Student: I want to learn what a binder needs on this target, a DUF1877 domain-containing protein from Bacillota. Which surface does the binder cover? Here are the two chains.
Target: MGLIANYSCLSDVNLKELKAMGSEEEEILESVEEWNDDDELLLDIDKMWDVLHFVLTGVGTDHKDDKNPLSQAVLGVMAVEDISDYVAYTEHNHLANIVAALDQFDIESALESFDMKACKEAELYPNIWDYEEEEEEIKDEILHDFEQMKRFYKQVLEANGHVLVSIC
Starting binder, a minibinder of 84 residues: SSFPRFSREERARISEALAPLREEAKEALRAGPEAQFRVLRKTARVLSGITPNAARAARFILGLDPESKEGQREARRVLRMLFH

Tutor: It covers a strongly acidic surface with a few greasy spots. On the target, M1, I4 and L42 offer hydrophobic contact, D37, D44 and D46 add negative charge, and a helix carries E134, E137 and E141. Between them runs a loop from Y125 to Y131. The binder lays its first and last helices here, with R5, R8, R11, R73, R76 and R80 supplying positive charge. Everything we discuss, structures and outcomes alike, is computed from a model's own score of the interface; nothing has been measured.

Student: Does binding to the target get worse or better with the S2R+R30K variant?

Tutor: Better, most likely, so it becomes the current lead. Binder residue 2, in the loop before helix 1, has no steady target contact before or after. Residue 30, on helix 1, packs against the target's Y131 as arginine and still does as lysine. The contacts don't explain the gain, and the two mutations can't be separated.

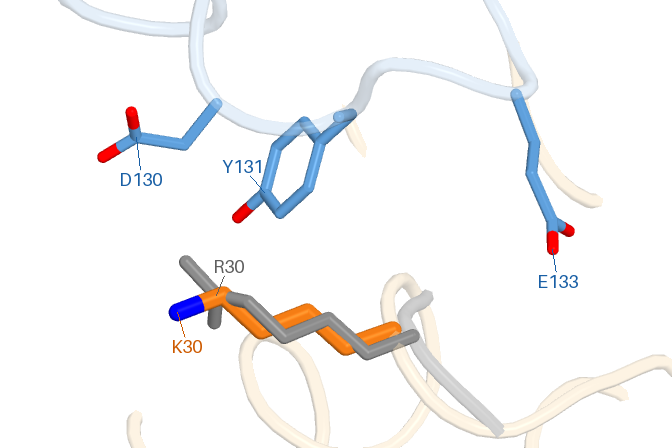
Close-up of R30K, with the old side chain gray, the new one orange and the target's D130, Y131 and E133 blue. Each close-up shows one of several predicted models, with close polar atoms joined by dashes; the discussion ignores those that don't recur across predictions.

Student: Could E74L+R80Y+L82F, all on helix 4, weaken the interaction with the target?

Tutor: Yes, the model expects it to weaken greatly, and the current lead stays. R80 packs on the target's I128 and forms salt bridges with E134 and E141, while L82 packs on M1. E74 has no steady contact. The model can't place the variant dependably, so its new contacts are unreadable. Losing R80's charge beside two glutamates is a plausible cause, but three mutations came together.

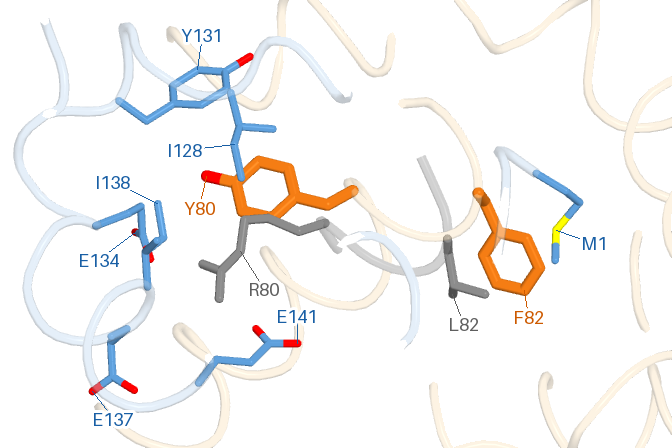
Close-up of R80Y and L82F, with the target's M1, I128, Y131, E134, E137, I138 and E141.

Student: How does S15E+K26L+H84D compare with the current lead in its affinity for the target?

Tutor: It is predicted to fall far short. In the lead, S15 on helix 1 bonds to the backbone of the target's M1, K26 only grazes Y131, and H84, at the chain's end, packs on I128 and Y131 and hydrogen-bonds to Y131 and to the backbone of P126. The variant has no reliable modelled pose. Two of the mutations add negative charge against an acidic target, which may hurt, but this round can't say which matters.

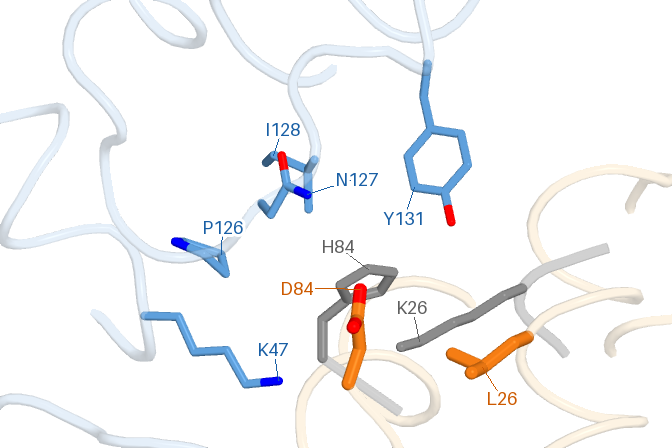
Close-up of H84D and K26L, with the target's K47, P126, N127, I128 and Y131.

Student: Then take H84D by itself. Does binding get worse or better?

Tutor: Much worse, most likely, so this mutation alone is enough to do harm. D84 still packs on the target's I128 and hydrogen-bonds to Y131, but the bond to P126's backbone and the packing on Y131 are gone. R80 picks up a backbone hydrogen bond to K47, which doesn't make up for it. My inference is that a small, acidic side chain can't replace histidine's ring here.

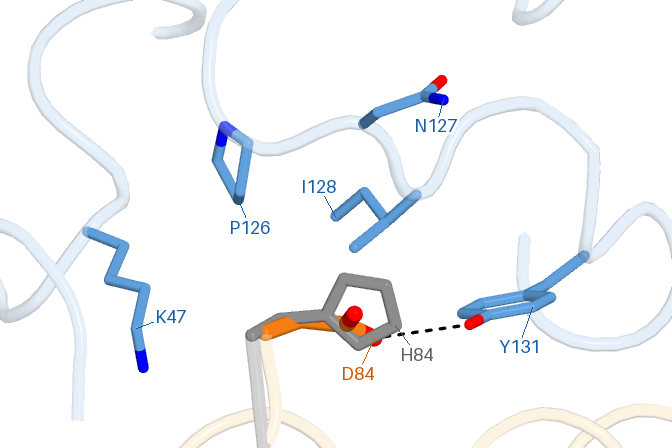
Close-up of H84D alone, with the target's K47, P126, N127, I128 and Y131.

Student: Could R8F+I14F, both on helix 1, weaken the interaction?

Tutor: Yes, very likely by a wide margin. R8 makes a backbone hydrogen bond to the target's E33, and I14 packs on M1. With both phenylalanines in place the model finds no trustworthy pose. Position 8 gives up a positive charge near an acid and position 14 takes on extra bulk; either could be to blame, or both.

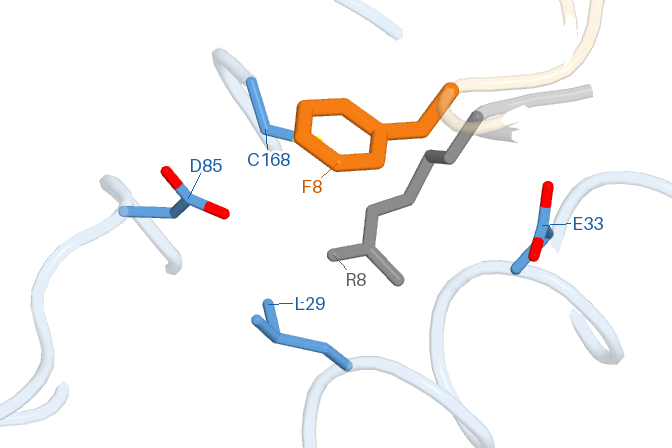
Close-up of R8F laid onto the earlier design's pose, with the target's L29, E33, D85 and C168.

Student: How does R73L+R80M, on helix 4, compare with the current lead?

Tutor: It is expected to do far worse. R73 packs on the target's E137 and forms a salt bridge with D140; R80 pairs with E134 and E141 and packs on I128. Leucine and methionine can pack but can't form salt bridges, so the likely cost is two positive charges facing acids. The variant's pose is too uncertain to show more, or to divide the blame.

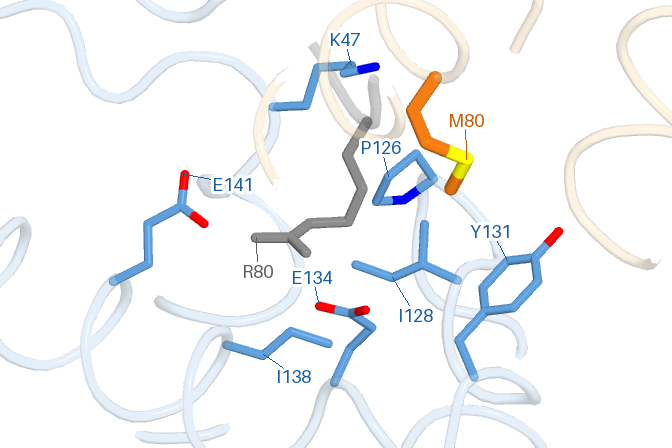
Close-up of R80M, with the target's K47, P126, I128, Y131, E134, I138 and E141.

Student: Does R11W make binding worse or better?

Tutor: Much worse, most likely. R11, on helix 1, packs on the target's M1 and I4 while its side chain hydrogen-bonds to the backbone of C168. Tryptophan is greasy enough for the first job, but it is bulkier and uncharged, and may not fit where arginine did. No dependable pose emerges to check that.

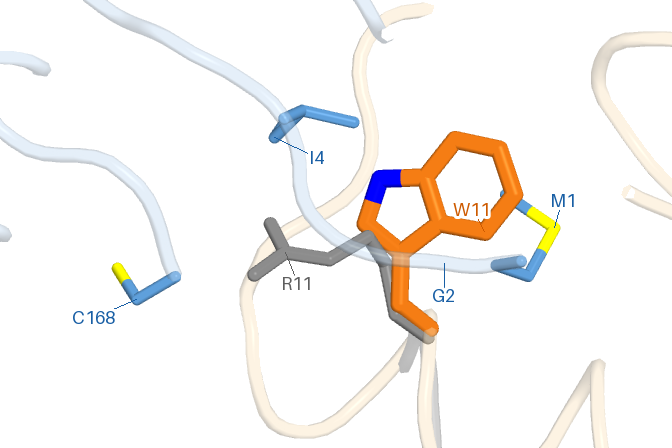
Close-up of R11W laid onto the earlier design's pose, with the target's M1, G2, I4 and C168.

Student: R80Y has only come up in company. Could it weaken the interaction on its own?

Tutor: Yes, and the predicted loss is large. R80's salt bridges with the target's E134 and E141 need a positive charge, which tyrosine lacks. That is the simplest reading, though again the model settles on no clear pose. So R80Y is sufficient by itself to spoil the prediction, whatever E74L and L82F added earlier.

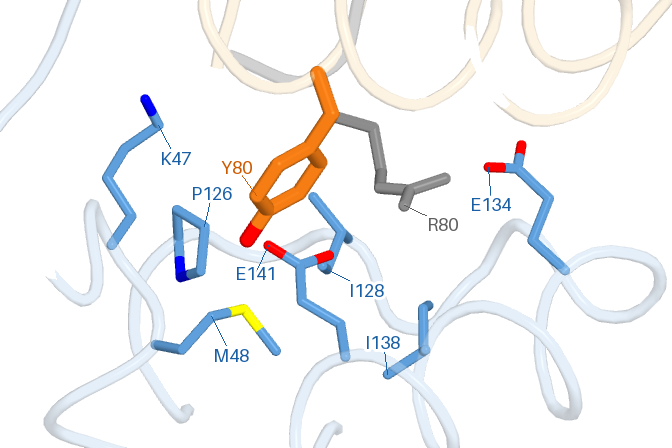
Close-up of R80Y laid onto the earlier design's pose, with the target's K47, M48, P126, I128, E134, I138 and E141.

Student: How does R8K compare with the current lead?

Tutor: It should match it closely, so the lead is unchanged. R8's backbone hydrogen bond to the target's E33 is no longer listed, and K8 instead forms a salt bridge with D85. Lysine keeps the positive charge, which probably explains why little changes.

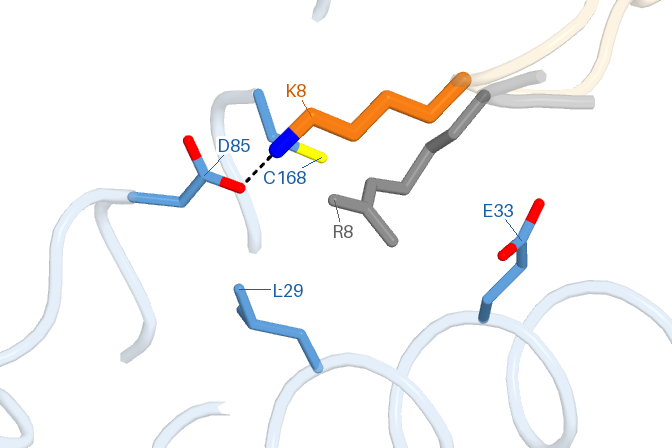
Close-up of R8K, with the target's L29, E33, D85 and C168.

Student: And M81K, near the end of helix 4: worse or better?

Tutor: Better, most likely, and it becomes the current lead. Residue 81 makes a backbone hydrogen bond to the target's K47 both before and after, so the listed contacts don't account for the gain. A reasonable inference is that a positive side chain suits this acidic neighborhood better than methionine does.

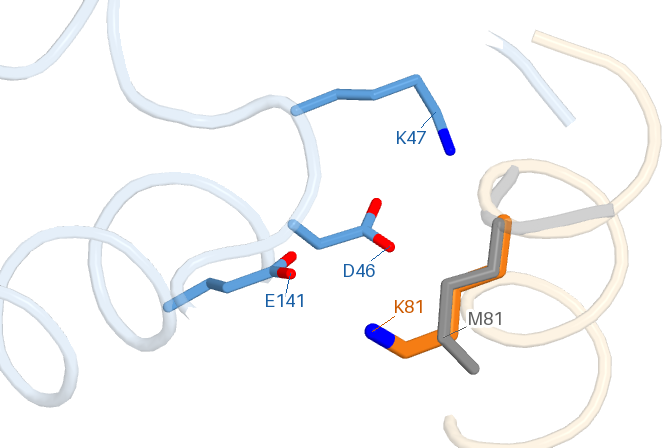
Close-up of M81K, with the target's D46, K47 and E141.

Student: Could R2S+R45E+H84F weaken the interaction?

Tutor: Unlikely; it should strengthen it considerably, and it takes over as the current lead. Positions 2 and 45 have no steady target contact in either version. At 84, histidine's hydrogen bonds to Y131 and to P126's backbone disappear, while phenylalanine packs on the target's N127, I128 and Y131. A greasy aromatic ring seems to suit that loop, but the three mutations were never tested apart, so H84F can't claim the whole gain.

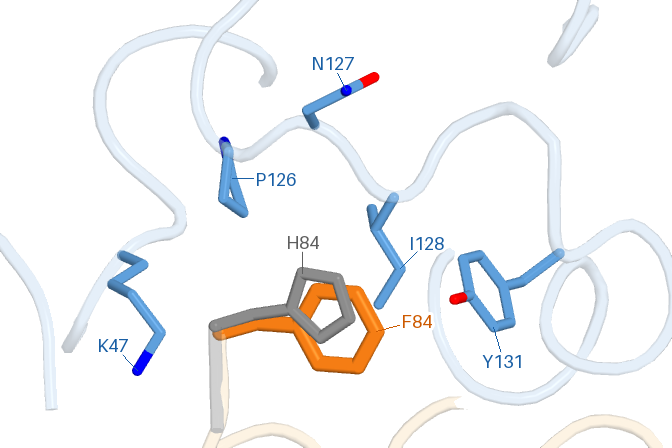
Close-up of H84F, with the target's K47, P126, N127, I128 and Y131.

Student: How does R76Y+K81L compare with that lead?

Tutor: It is predicted to fall far short. In the lead, R76 packs on the target's E134 and pairs with E134 and E137, and K81 now shows a salt bridge with D46. Y76 keeps only the packing; L81 keeps the backbone bond to K47 and gains contact with M1. Nearby, R80 loses its salt bridges with E134 and E137. The lost charge pairs probably outweigh the added grease, though the two mutations share the blame.

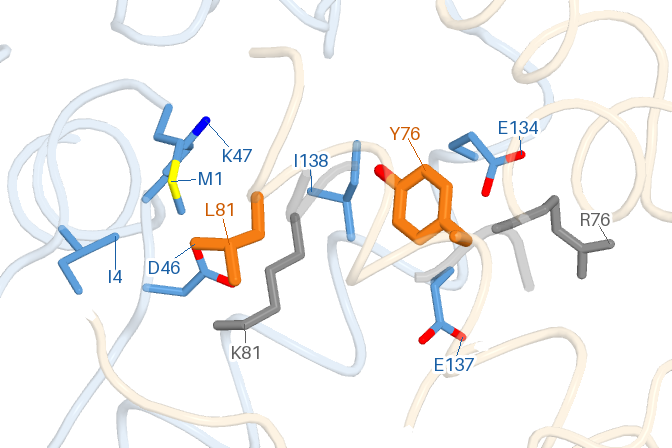
Close-up of K81L and R76Y, with the target's M1, I4, D46, K47, E134, E137 and I138.

Student: Does L29R+K30R, on helix 1, make binding worse or better?

Tutor: Worse, most likely. R29 still packs on the target's Y131 and E134 and even adds a salt bridge with E134; R30 packs on Y131 as lysine did. But R76 loses its own salt bridge with E134, and both R80 and F84 lose their packing on I128, while R80 gains a backbone bond to K47. Perhaps the new arginine competes for a glutamate already in use. Which mutation matters more is unknown.

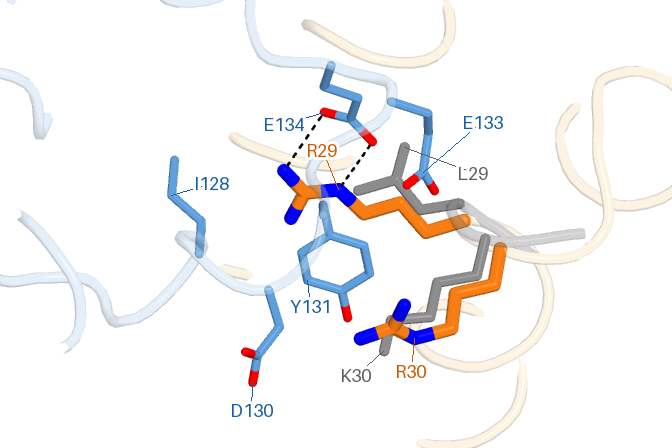
Close-up of L29R and K30R, with the target's I128, D130, Y131, E133 and E134.

Student: Could K26E+F37R+R77K weaken the interaction?

Tutor: Unlikely; it should stay similar, and the lead holds. Residue 26 grazes the target's Y131 and residue 77 grazes E141, before and after, while 37 has no steady contact. These positions seem too peripheral to matter much.

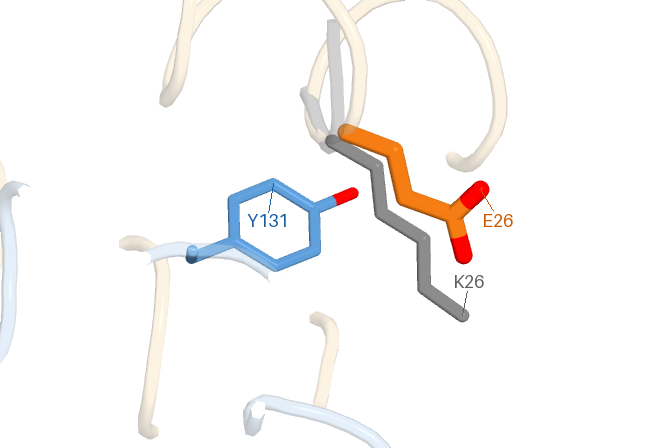
Close-up of K26E, with the target's Y131.

Student: How does F6Y+R77E+R80Y compare with the current lead?

Tutor: It is expected to be far weaker. Y6 packs on the target's M1 just as F6 does, and E77 loses a slight touch on E141. Y80 packs on I128 and E134 and makes a backbone bond to K47, but R80's salt bridges with E134, E137 and E141 are gone. F84 gains contact with K47. The missing charge at 80 is the likeliest culprit, since R80Y alone also did badly in an earlier lead.

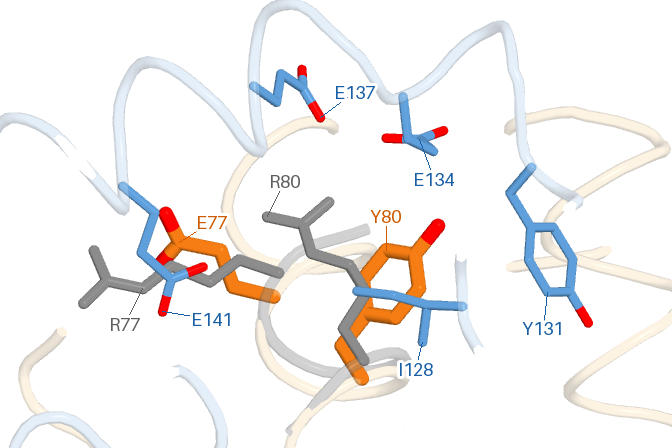
Close-up of R80Y and R77E, with the target's I128, Y131, E134, E137 and E141.

Student: And R5H, in the loop before helix 1: worse or better?

Tutor: Worse, most likely. R5 hydrogen-bonds to the target's N6, forms salt bridges with D37 and D44, and packs on L42. H5 keeps only a hydrogen bond to D44, and R8 loses its packing on L29. Histidine is shorter and usually carries little charge, so it probably can't serve all those partners.

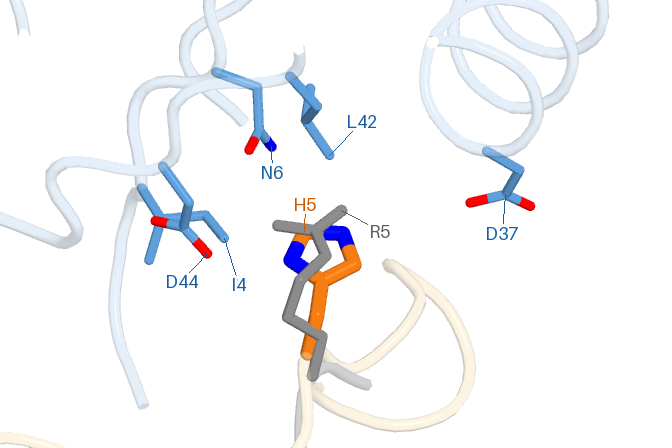
Close-up of R5H, with the target's I4, N6, D37, L42 and D44.

Student: Which design is best overall, then?

Tutor: The one that took the lead with R2S+R45E+H84F. Relative to the start it carries R30K, M81K, R45E and H84F, with S2 restored, and it is predicted to bind far better.
Final binder: SSFPRFSREERARISEALAPLREEAKEALKAGPEAQFRVLRKTAEVLSGITPNAARAARFILGLDPESKEGQREARRVLRKLFF

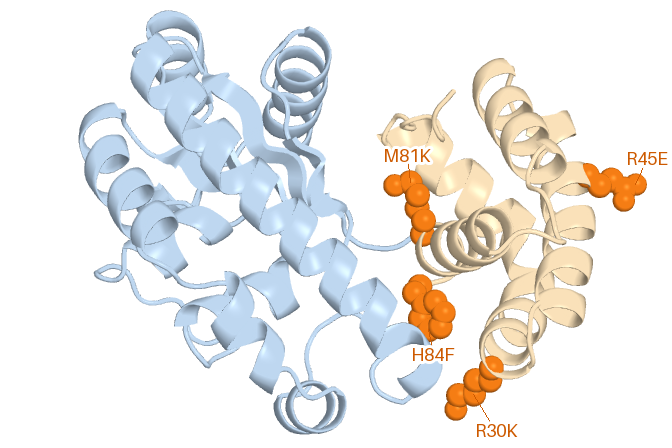
The whole final complex, with the target pale blue, the binder pale orange and the side chains that differ from the start shown as orange spheres.

Student: What does this target want from a binder?

Tutor: Above all, the predictions favor positive charge facing its acids. Arginine at 80 is the clearest case: tyrosine fails there even alone, and methionine fails alongside R73L. Arginine also beats histidine at 5 and tryptophan at 11. Position 8 accepts arginine or lysine. Lysine at 81 improves on methionine, and R73 and R76 look worth keeping, though each was changed only alongside another mutation.

Next, the loop from P126 to Y131 favors an aromatic ring at 84. Aspartate there is harmful by itself; phenylalanine looks best, with the caveat that it arrived with two other mutations. Leucine at 29 seems preferable to arginine, again without a separate test. Around the target's M1, the lead keeps F6, I14, S15 and L82; replacements there appeared only in losing combinations, so their own effects are unknown.

What to avoid is trading a charge-pairing arginine for a neutral side chain, even one that packs well, or putting an acid at 84. Positions 26, 37 and 77 look more forgiving, at least for the K26E+F37R+R77K set.